Nanobody designs against a bacterial glyoxalase family protein

The target is a bacterial protein of the glyoxalase/bleomycin resistance/dioxygenase family.

Target sequence: MIDVERVDYIRVPVKDIEEAKRFYGELLGLPLNPNSPDEDWVEYEAGNVTLAVMTPHTHDYEFTPLPPGTLALRVADVAEAKAKLEAAGVQVNDMWDSGLCRGAGTRDPSGNPILLHRRYAPYPDGSKP

Starting nanobody, numbered sequentially rather than by an antibody scheme: QVQLQESGGGLVQAGGSLRLSCAASGRTFSLFTQGWFRQAPGTEREFVAAIKWSGGNTYYADSVKGRFTISIDKAKNTVYLQMNSLKPEDTAVYYCAALEWDDDDYYHQYWGQGTQVTVSS

Predicted starting complex, target first:
């Protein structure tokens, strides 16, 4: 048995690094990792995991967006986050509500699917999200 | 691609019962859950109960556990909400809702038009 401790990072392919910096660093407000190179690889901290934003073309790959459902980003209030993104010109899909969680899908500037997500129901052990 | 039609609302005295129905039509084979939300005037819409299409698992808001029962008749594409021991605070417009798996957004949500339930004291 190997003892996995955490997910260290998820690679997020982008077409334009400066557009991505504005989206992830400014619009989403994610803290920048100051030790990352920022020419073709920049890291943003999303709490428990790092988003490693990179340009595939500088690594001899063709661009392909992440599959749907890869990034579910916790926000405090999905309706408020949706409204703020829309005010910034980002299209956000209609919010859904499962009775346990709310979510709304969007895309980053390179077309990567992003889910804004919030659980509001207590967990099965009674703890609150 | 999915339409939902509620029925069975009405006026009932406290302690009474009602059964709501929600018939689904269209591409129902891709539905993940179907259930009910409710909204009283001046409040936000709140979750009531849901049932998973494939496994039949159910889950309920705490405020209705033990009083409400959700069930499904897959042959009729209809979900039922049996509401027993009704209280005046159950008064609301009840909305049928369904979640469909969606490649781009995890879920797409469909809503019915709503049916009024009024519980008099």
């Amino acid at each position: 048995m190997i003892d996995v401790e955490r997910v260290d990072y998820i690679r997020v392919p982008v077409k334009d690094i400066e557009e991505a910096k504005r989206f992830y660093g400014e619009l989403l407000g994610l803290p920048l990792n100051p030790n990352s190179p920022d020419e073709d690889w920049v890291e943003y901290e999303a709490g428990n995991v790092t988003l490693a934003v990179m340009t595939p073309h500088t690594h001899d790959y063709e661009f392909t967006p992440l599959p749907p459902g890869t990034l579910a980003l916790r926000v405090a209030d999905v309706a408020e986050a949706k409204a703020k993104l829309e005010a910034a010109g980002v299209q956000v899909n209609d919010m859904w509500d499962s009775g346990l969680c709310r979510g709304a899908g969007t895309r980053d500037p390179s077309g990567n699917p992003i889910l804004l997500h919030r659980r509001y129901a207590p967990y099965p052990d009674g703890s609150k999200p | 691609q999915v339409q939902l039609q509620e029925s069975g609302g009405g006026l009932v005295q406290a302690g009474g019962s009602l059964r709501l129905s929600c018939a689904a039509s269209g591409r129902t084979f891709s539905l993940f859950t179907q259930g009910w939300f409710r909204q009283a005037p001046g409040t936000e819409r709140e979750f009531v109960a849901a049932i998973k299409w494939s496994g039949g698992n159910t889950y309920y808001a705490d405020s209705v556990k033990g009083r409400f029962t959700i069930s499904i008749d897959k042959a009729k594409n209809t979900v039922y909400l049996q509401m027993n021991s009704l209280k005046p605070e159950d008064t609301a417009v009840y909305y049928c809702a369904a979640l469909e798996w969606d490649d781009d957004d995890y879920y797409h949500q469909y809503w019915g038009q709503g049916t009024q339930v009024t519980v008099s004291s």

All structures and binding effects described here are computed predictions, not measurements.

The first mutant is Y59K/Y107H. The binder's Y59, in CDR2, hydrogen bonds to the backbone of target S98 and rests on L100, while its Y107, in CDR3, lies against target W96. The result is a predicted loss, so the starting design remains the best so far. Both new side chains keep their packing partners, but the bond to S98 disappears, as does one from binder D105 to target W96. These missing bonds may explain the loss, though neither edit can be singled out.

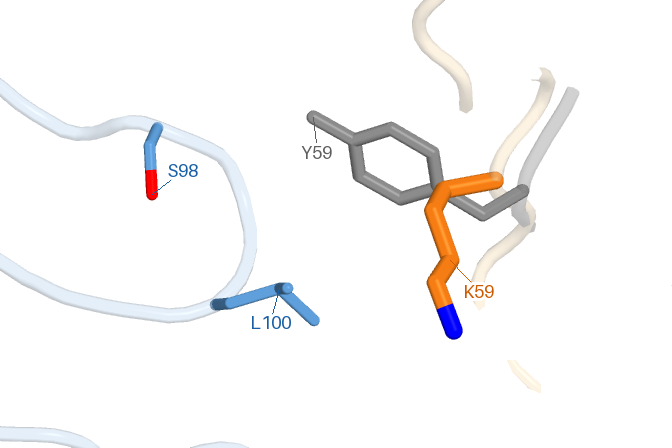
Y59K beside target S98 and L100, with the old side chain gray, the new one orange and target residues blue. These views use one predicted model apiece and draw its polar contacts as dashes; a bond that most other predictions lack is treated as absent in the text.

L99G/Y107F changes two CDR3 residues, which touch target S98 and W96 respectively. A large predicted loss follows, with no reliable binding pose. Glycine removes a whole hydrophobic side chain and loosens the backbone, so it is the likelier cause, but the missing tyrosine hydroxyl could also matter.

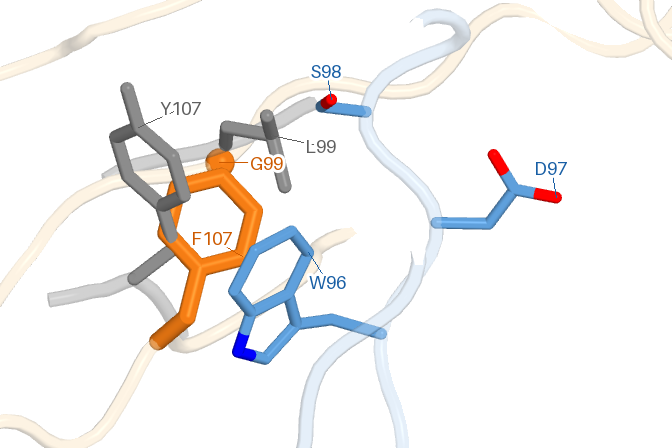
L99G/Y107F with target W96, D97 and S98.

L99I swaps the leucine against target S98 for its isomer. This is a predicted loss. Isoleucine still reaches S98, but binder D104 loses its salt bridge to target R107, and binder D105 its hydrogen bonds to target W96 and G105. Branching closer to the backbone probably disturbs how the rest of CDR3 sits.

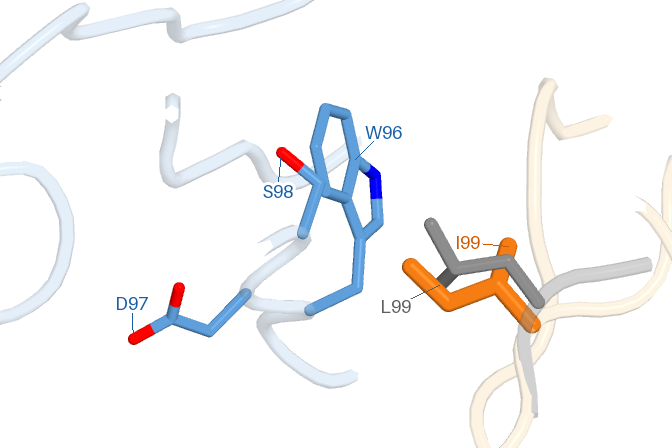
L99I with target W96, D97 and S98.

Y59Q replaces the tyrosine that meets target S98 and L100. Predicted binding is about unchanged, and the edit is not kept. Glutamine still lies against L100 and hydrogen bonds to the backbone of target G99 instead. A ring seems unnecessary here, provided the side chain can both pack and bond to this target loop.

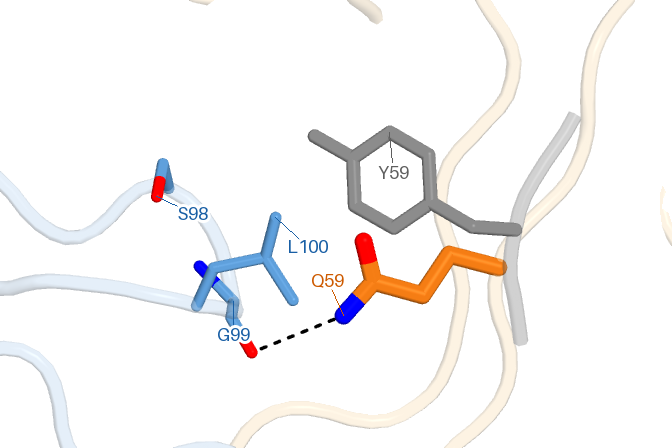
Y59Q with target S98, G99 and L100.

D103I/Q109W alters CDR3 in two places. D103 only grazes target P68, whereas Q109 sits against target W96 and D97 and hydrogen bonds to the D97 backbone. The pair brings a large predicted loss, and the nanobody has no dependable placement. Tryptophan may be too bulky for the glutamine's spot, although D103I could contribute.

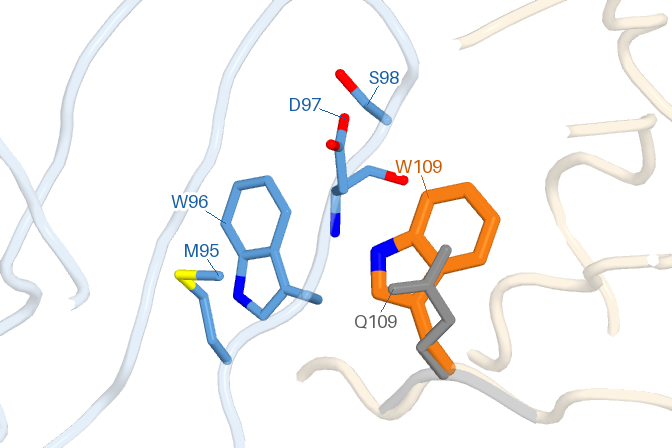
Q109W, laid onto the earlier design's pose, with target M95, W96, D97 and S98.

Q109Y changes only that glutamine, the partner of target W96 and D97. Again the predicted loss is large, with no trustworthy pose. Taken with the previous mutant, this suggests that a slim, flexible amide reaches the target backbone in a way that a rigid ring cannot.

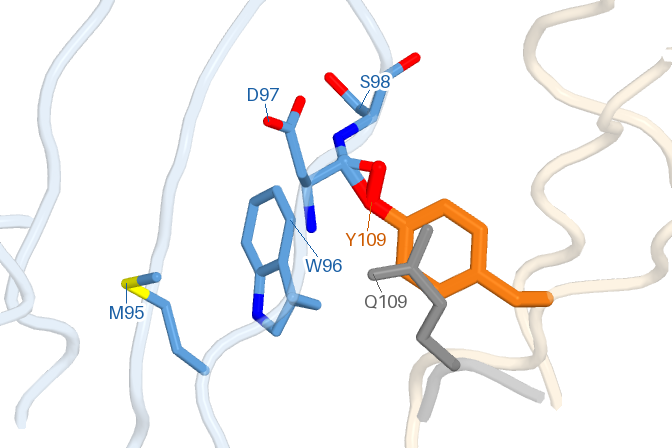
Q109Y with target M95, W96, D97 and S98.

Y107L puts an aliphatic side chain in place of the binder's ring against target W96. It gives a large predicted loss and leaves the binding mode uncertain. With the rest of CDR3 as it stands, the tyrosine's broad face may be needed to hold the loop on the tryptophan.

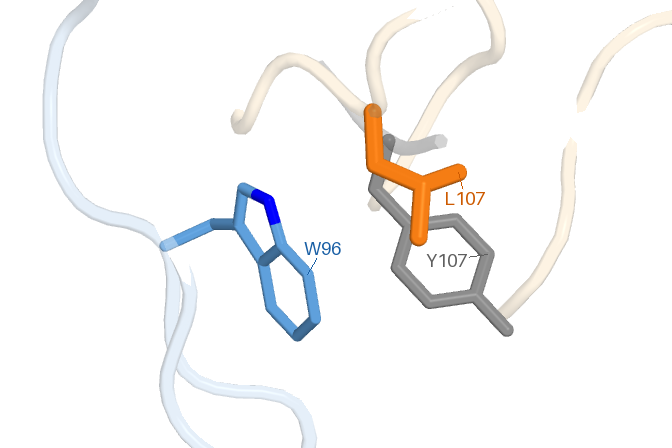
Y107L with target W96.

D103G/D104I/D105E rewrites three consecutive aspartates in CDR3. D103 brushes target P68, and D104 forms the salt bridge with target R107. D105 touches target N93 and hydrogen bonds to target W96 and G105. The mutant shows a predicted loss. The pose shifts, bringing binder I104 and E105 against P68, and E105 takes over the salt bridge. That apparently does not repay the lost hydrogen bonds and the lost contact between binder Y106 and target L115.

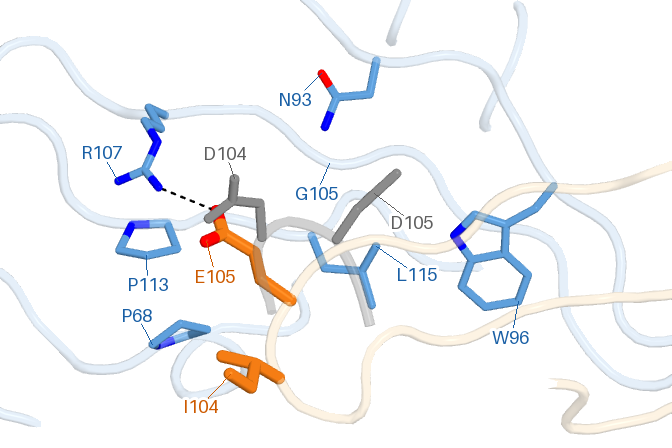
D104I/D105E with target P68, N93, W96, G105 and R107.

L99R places a long, charged side chain where leucine meets target S98. The predicted loss is large, and no convincing pose emerges. Since even isoleucine does worse than leucine, this looks like a snug site with little tolerance for a new shape or a charge.

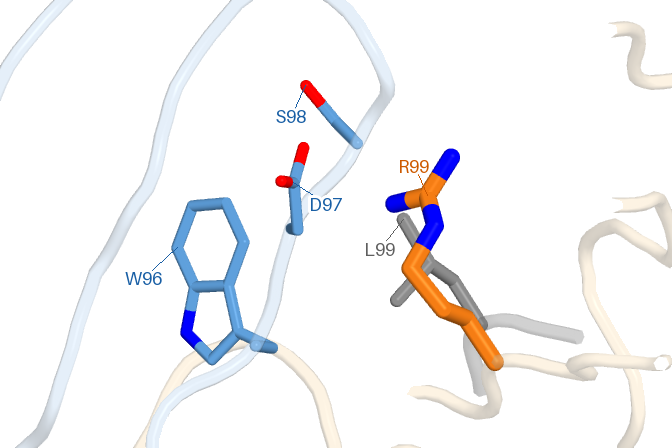
L99R with target W96, D97 and S98.

L99V/D105S/Y106F edits the binder leucine on target S98, the aspartate bonded to target W96 and G105, and the tyrosine against target W96 and L115. Together they cause a large predicted loss, without a well-defined complex. Valine branches near the backbone as isoleucine does, which makes it a suspect, but the three effects cannot be separated.

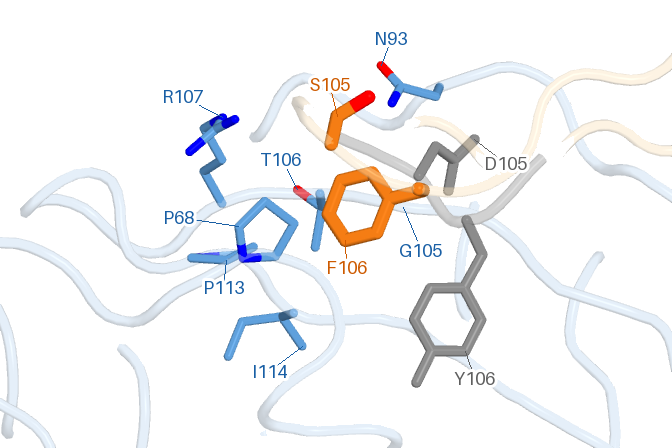
D105S/Y106F with target N93, G105, T106, R107 and P113.

K52I/D105G/Y107L combines a CDR2 position that has no lasting target contact with two in CDR3: D105, which meets target N93, W96 and G105, and Y107, which lies on target W96. This is a predicted gain, and it becomes the best design so far. The pose shifts, and binder L99 now joins L107 against W96. Binder Y106 leaves target L115, lies on target G105 and P113, and hydrogen bonds to the T106 backbone. The new glycine only skims target P68, and I52 makes no steady contact.

Y107L alone was a large predicted loss, so its effect depends on the accompanying edits. Plausibly the glycine lets CDR3 settle into an arrangement that suits leucine, though no mutant tests D105G alone.

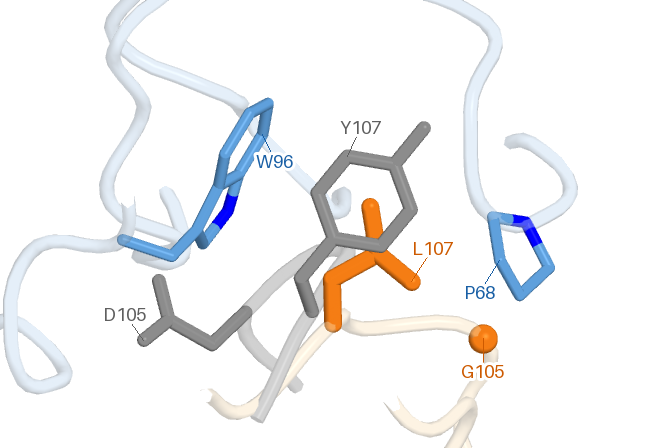
D105G/Y107L with target P68 and W96, the old binder laid onto the new pose.

A50S/Y59V/Y106E is built on this new design. In CDR2, A50 lightly touches target S98, and Y59 bonds to S98 and rests on L100. Y106 covers target G105 and P113 and bonds to T106. The outcome is a predicted loss. S50 changes little, and V59 keeps L100 but cannot make the hydrogen bond. E106 trades the ring's contacts for a salt bridge with target R107, which seems too little to offset what is given up at 59 and 106.

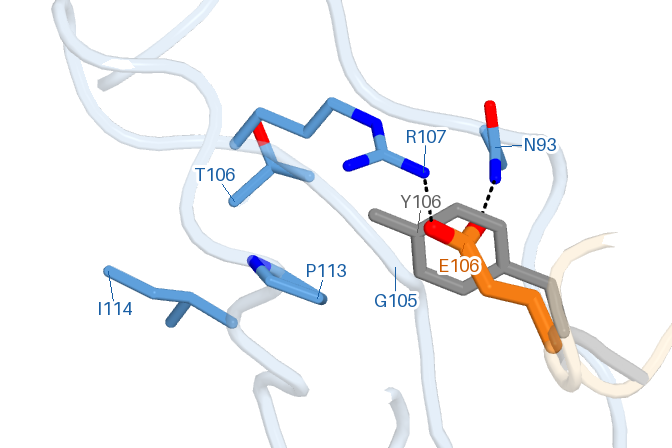
Y106E with target G105, T106, R107 and P113.

Y106F removes just the hydroxyl from the binder ring that lies on target G105 and P113 and bonds to T106. A predicted gain results, making this the best design so far. The hydrogen bond goes, but phenylalanine keeps both packing contacts and adds target R107. The ring's fit on these strands probably matters more than the bond, and without a hydroxyl to satisfy it may seat itself better.

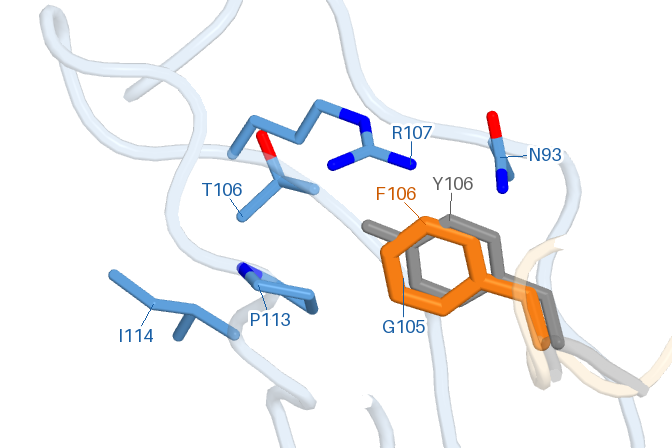
Y106F with target G105, T106, R107 and P113.

L31I/E100V changes a CDR1 and a CDR3 residue, neither in steady contact with the target. The pair yields a predicted gain and is carried forward as the best design so far. The new residues make no steady contact either, so the contacts do not explain the gain. An indirect effect on loop shape or charge is possible.

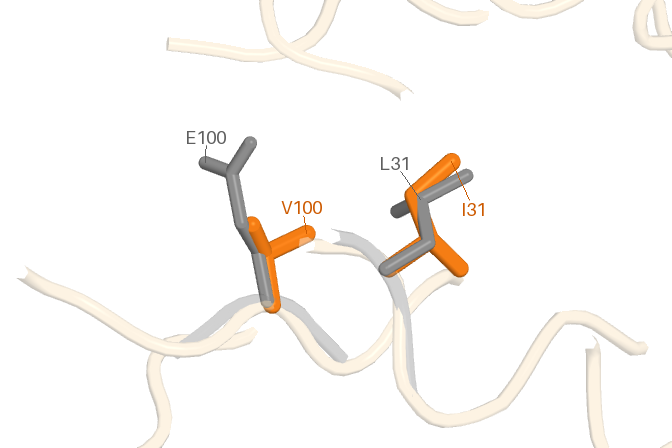
L31I/E100V, with no target residue close enough to be drawn.

F29D/F32H/N57S changes two CDR1 residues and one in CDR2, all without lasting target contacts. There is essentially no predicted change, and the edits are not kept. The replacements also stay off the target, and although binder Y59 loses a contact with target G99, these positions appear tolerant.

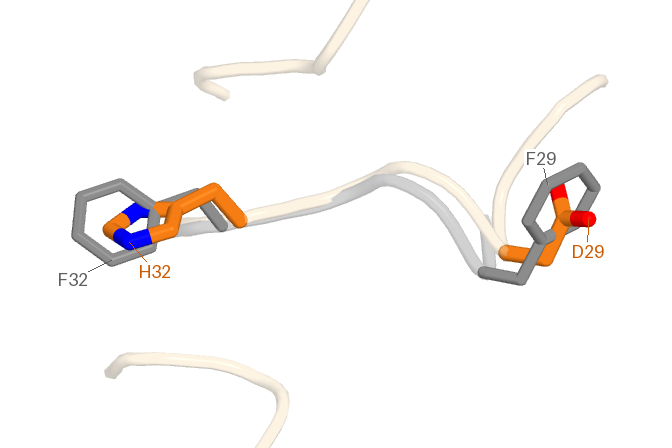
F29D/F32H, with no target residue near enough to be drawn.

Y59G strips away the side chain that bonds to target S98 and by now covers both G99 and L100. The prediction is a loss. Glycine makes no steady contact with the target. Set against the neutral Y59Q, this suggests that the position needs enough reach to pack and hydrogen bond.

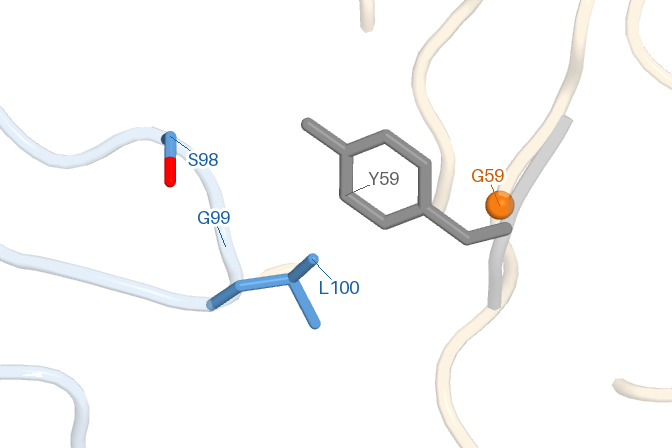
Y59G with target S98, G99 and L100.

G105Q restores a side chain at the binder glycine that skims target P68. It produces a large predicted loss. Glutamine packs against P68, but neighboring binder D104 exchanges its salt bridge with target R107 for a backbone hydrogen bond. The added bulk or reduced flexibility probably pulls the aspartate out of position, costing more than the new contact brings.

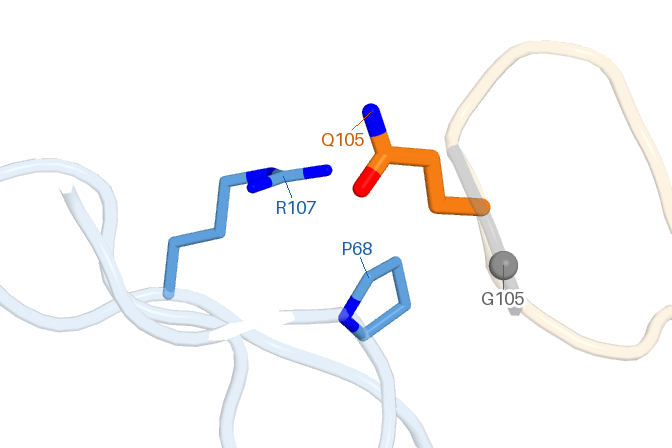
G105Q with target P68 and R107.

D104K/F106Y reverses the charge of the binder aspartate paired with target R107, and returns the hydroxyl to the ring on target G105, R107 and P113. Here too the predicted loss is large. K104 hardly reaches target P68 and R107, and the salt bridge is gone. Y106 hydrogen bonds to target T106 and R107 but leaves P113. Tyrosine is already the less favored ring, and a lysine near the arginine probably adds repulsion.

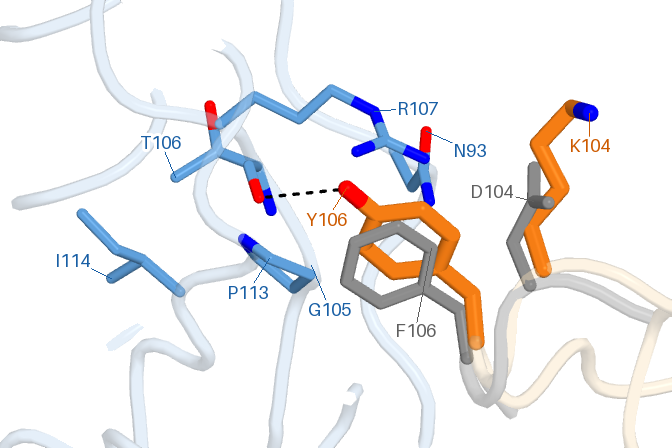
D104K/F106Y with target G105, T106, R107 and P113.

The best design overall carries L31I/K52I/E100V/D105G/Y106F/Y107L. It shows a large predicted gain over the start, and its interface is modelled with confidence.

Final sequence: QVQLQESGGGLVQAGGSLRLSCAASGRTFSIFTQGWFRQAPGTEREFVAAIIWSGGNTYYADSVKGRFTISIDKAKNTVYLQMNSLKPEDTAVYYCAALVWDDDGFLHQYWGQGTQVTVSS

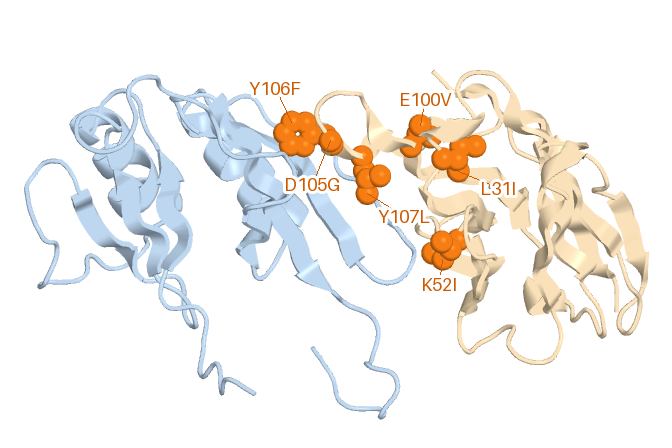
The whole final complex, with the target pale blue, the binder pale orange and side chains that differ from the start as orange spheres.

The predictions favor a binder that grips two neighboring parts of this target. One is the loop from W96 to L100. Binder L99, L107 and Q109 gather around W96, with Q109 also bonding to the D97 backbone. Framework F37 and F47, never edited, lie on target D97 and G99. Binder position 59 is best filled by a side chain that touches L100 and hydrogen bonds to the loop's backbone, as tyrosine and glutamine do.

The other part is the strand surface at target G105, R107 and P113. It favors phenylalanine at binder 106, an aspartate at 104 to pair with the arginine, and, in the final pose, glycine at 105. Leucine at binder 107 is favored only in the company of D105G and K52I. The predictions argue against replacing binder L99, putting a large ring at 109, shortening 59, adding bulk at 105 or placing a positive charge at 104. An extra hydrogen bond or salt bridge is not expected to help if it costs the packing on these surfaces.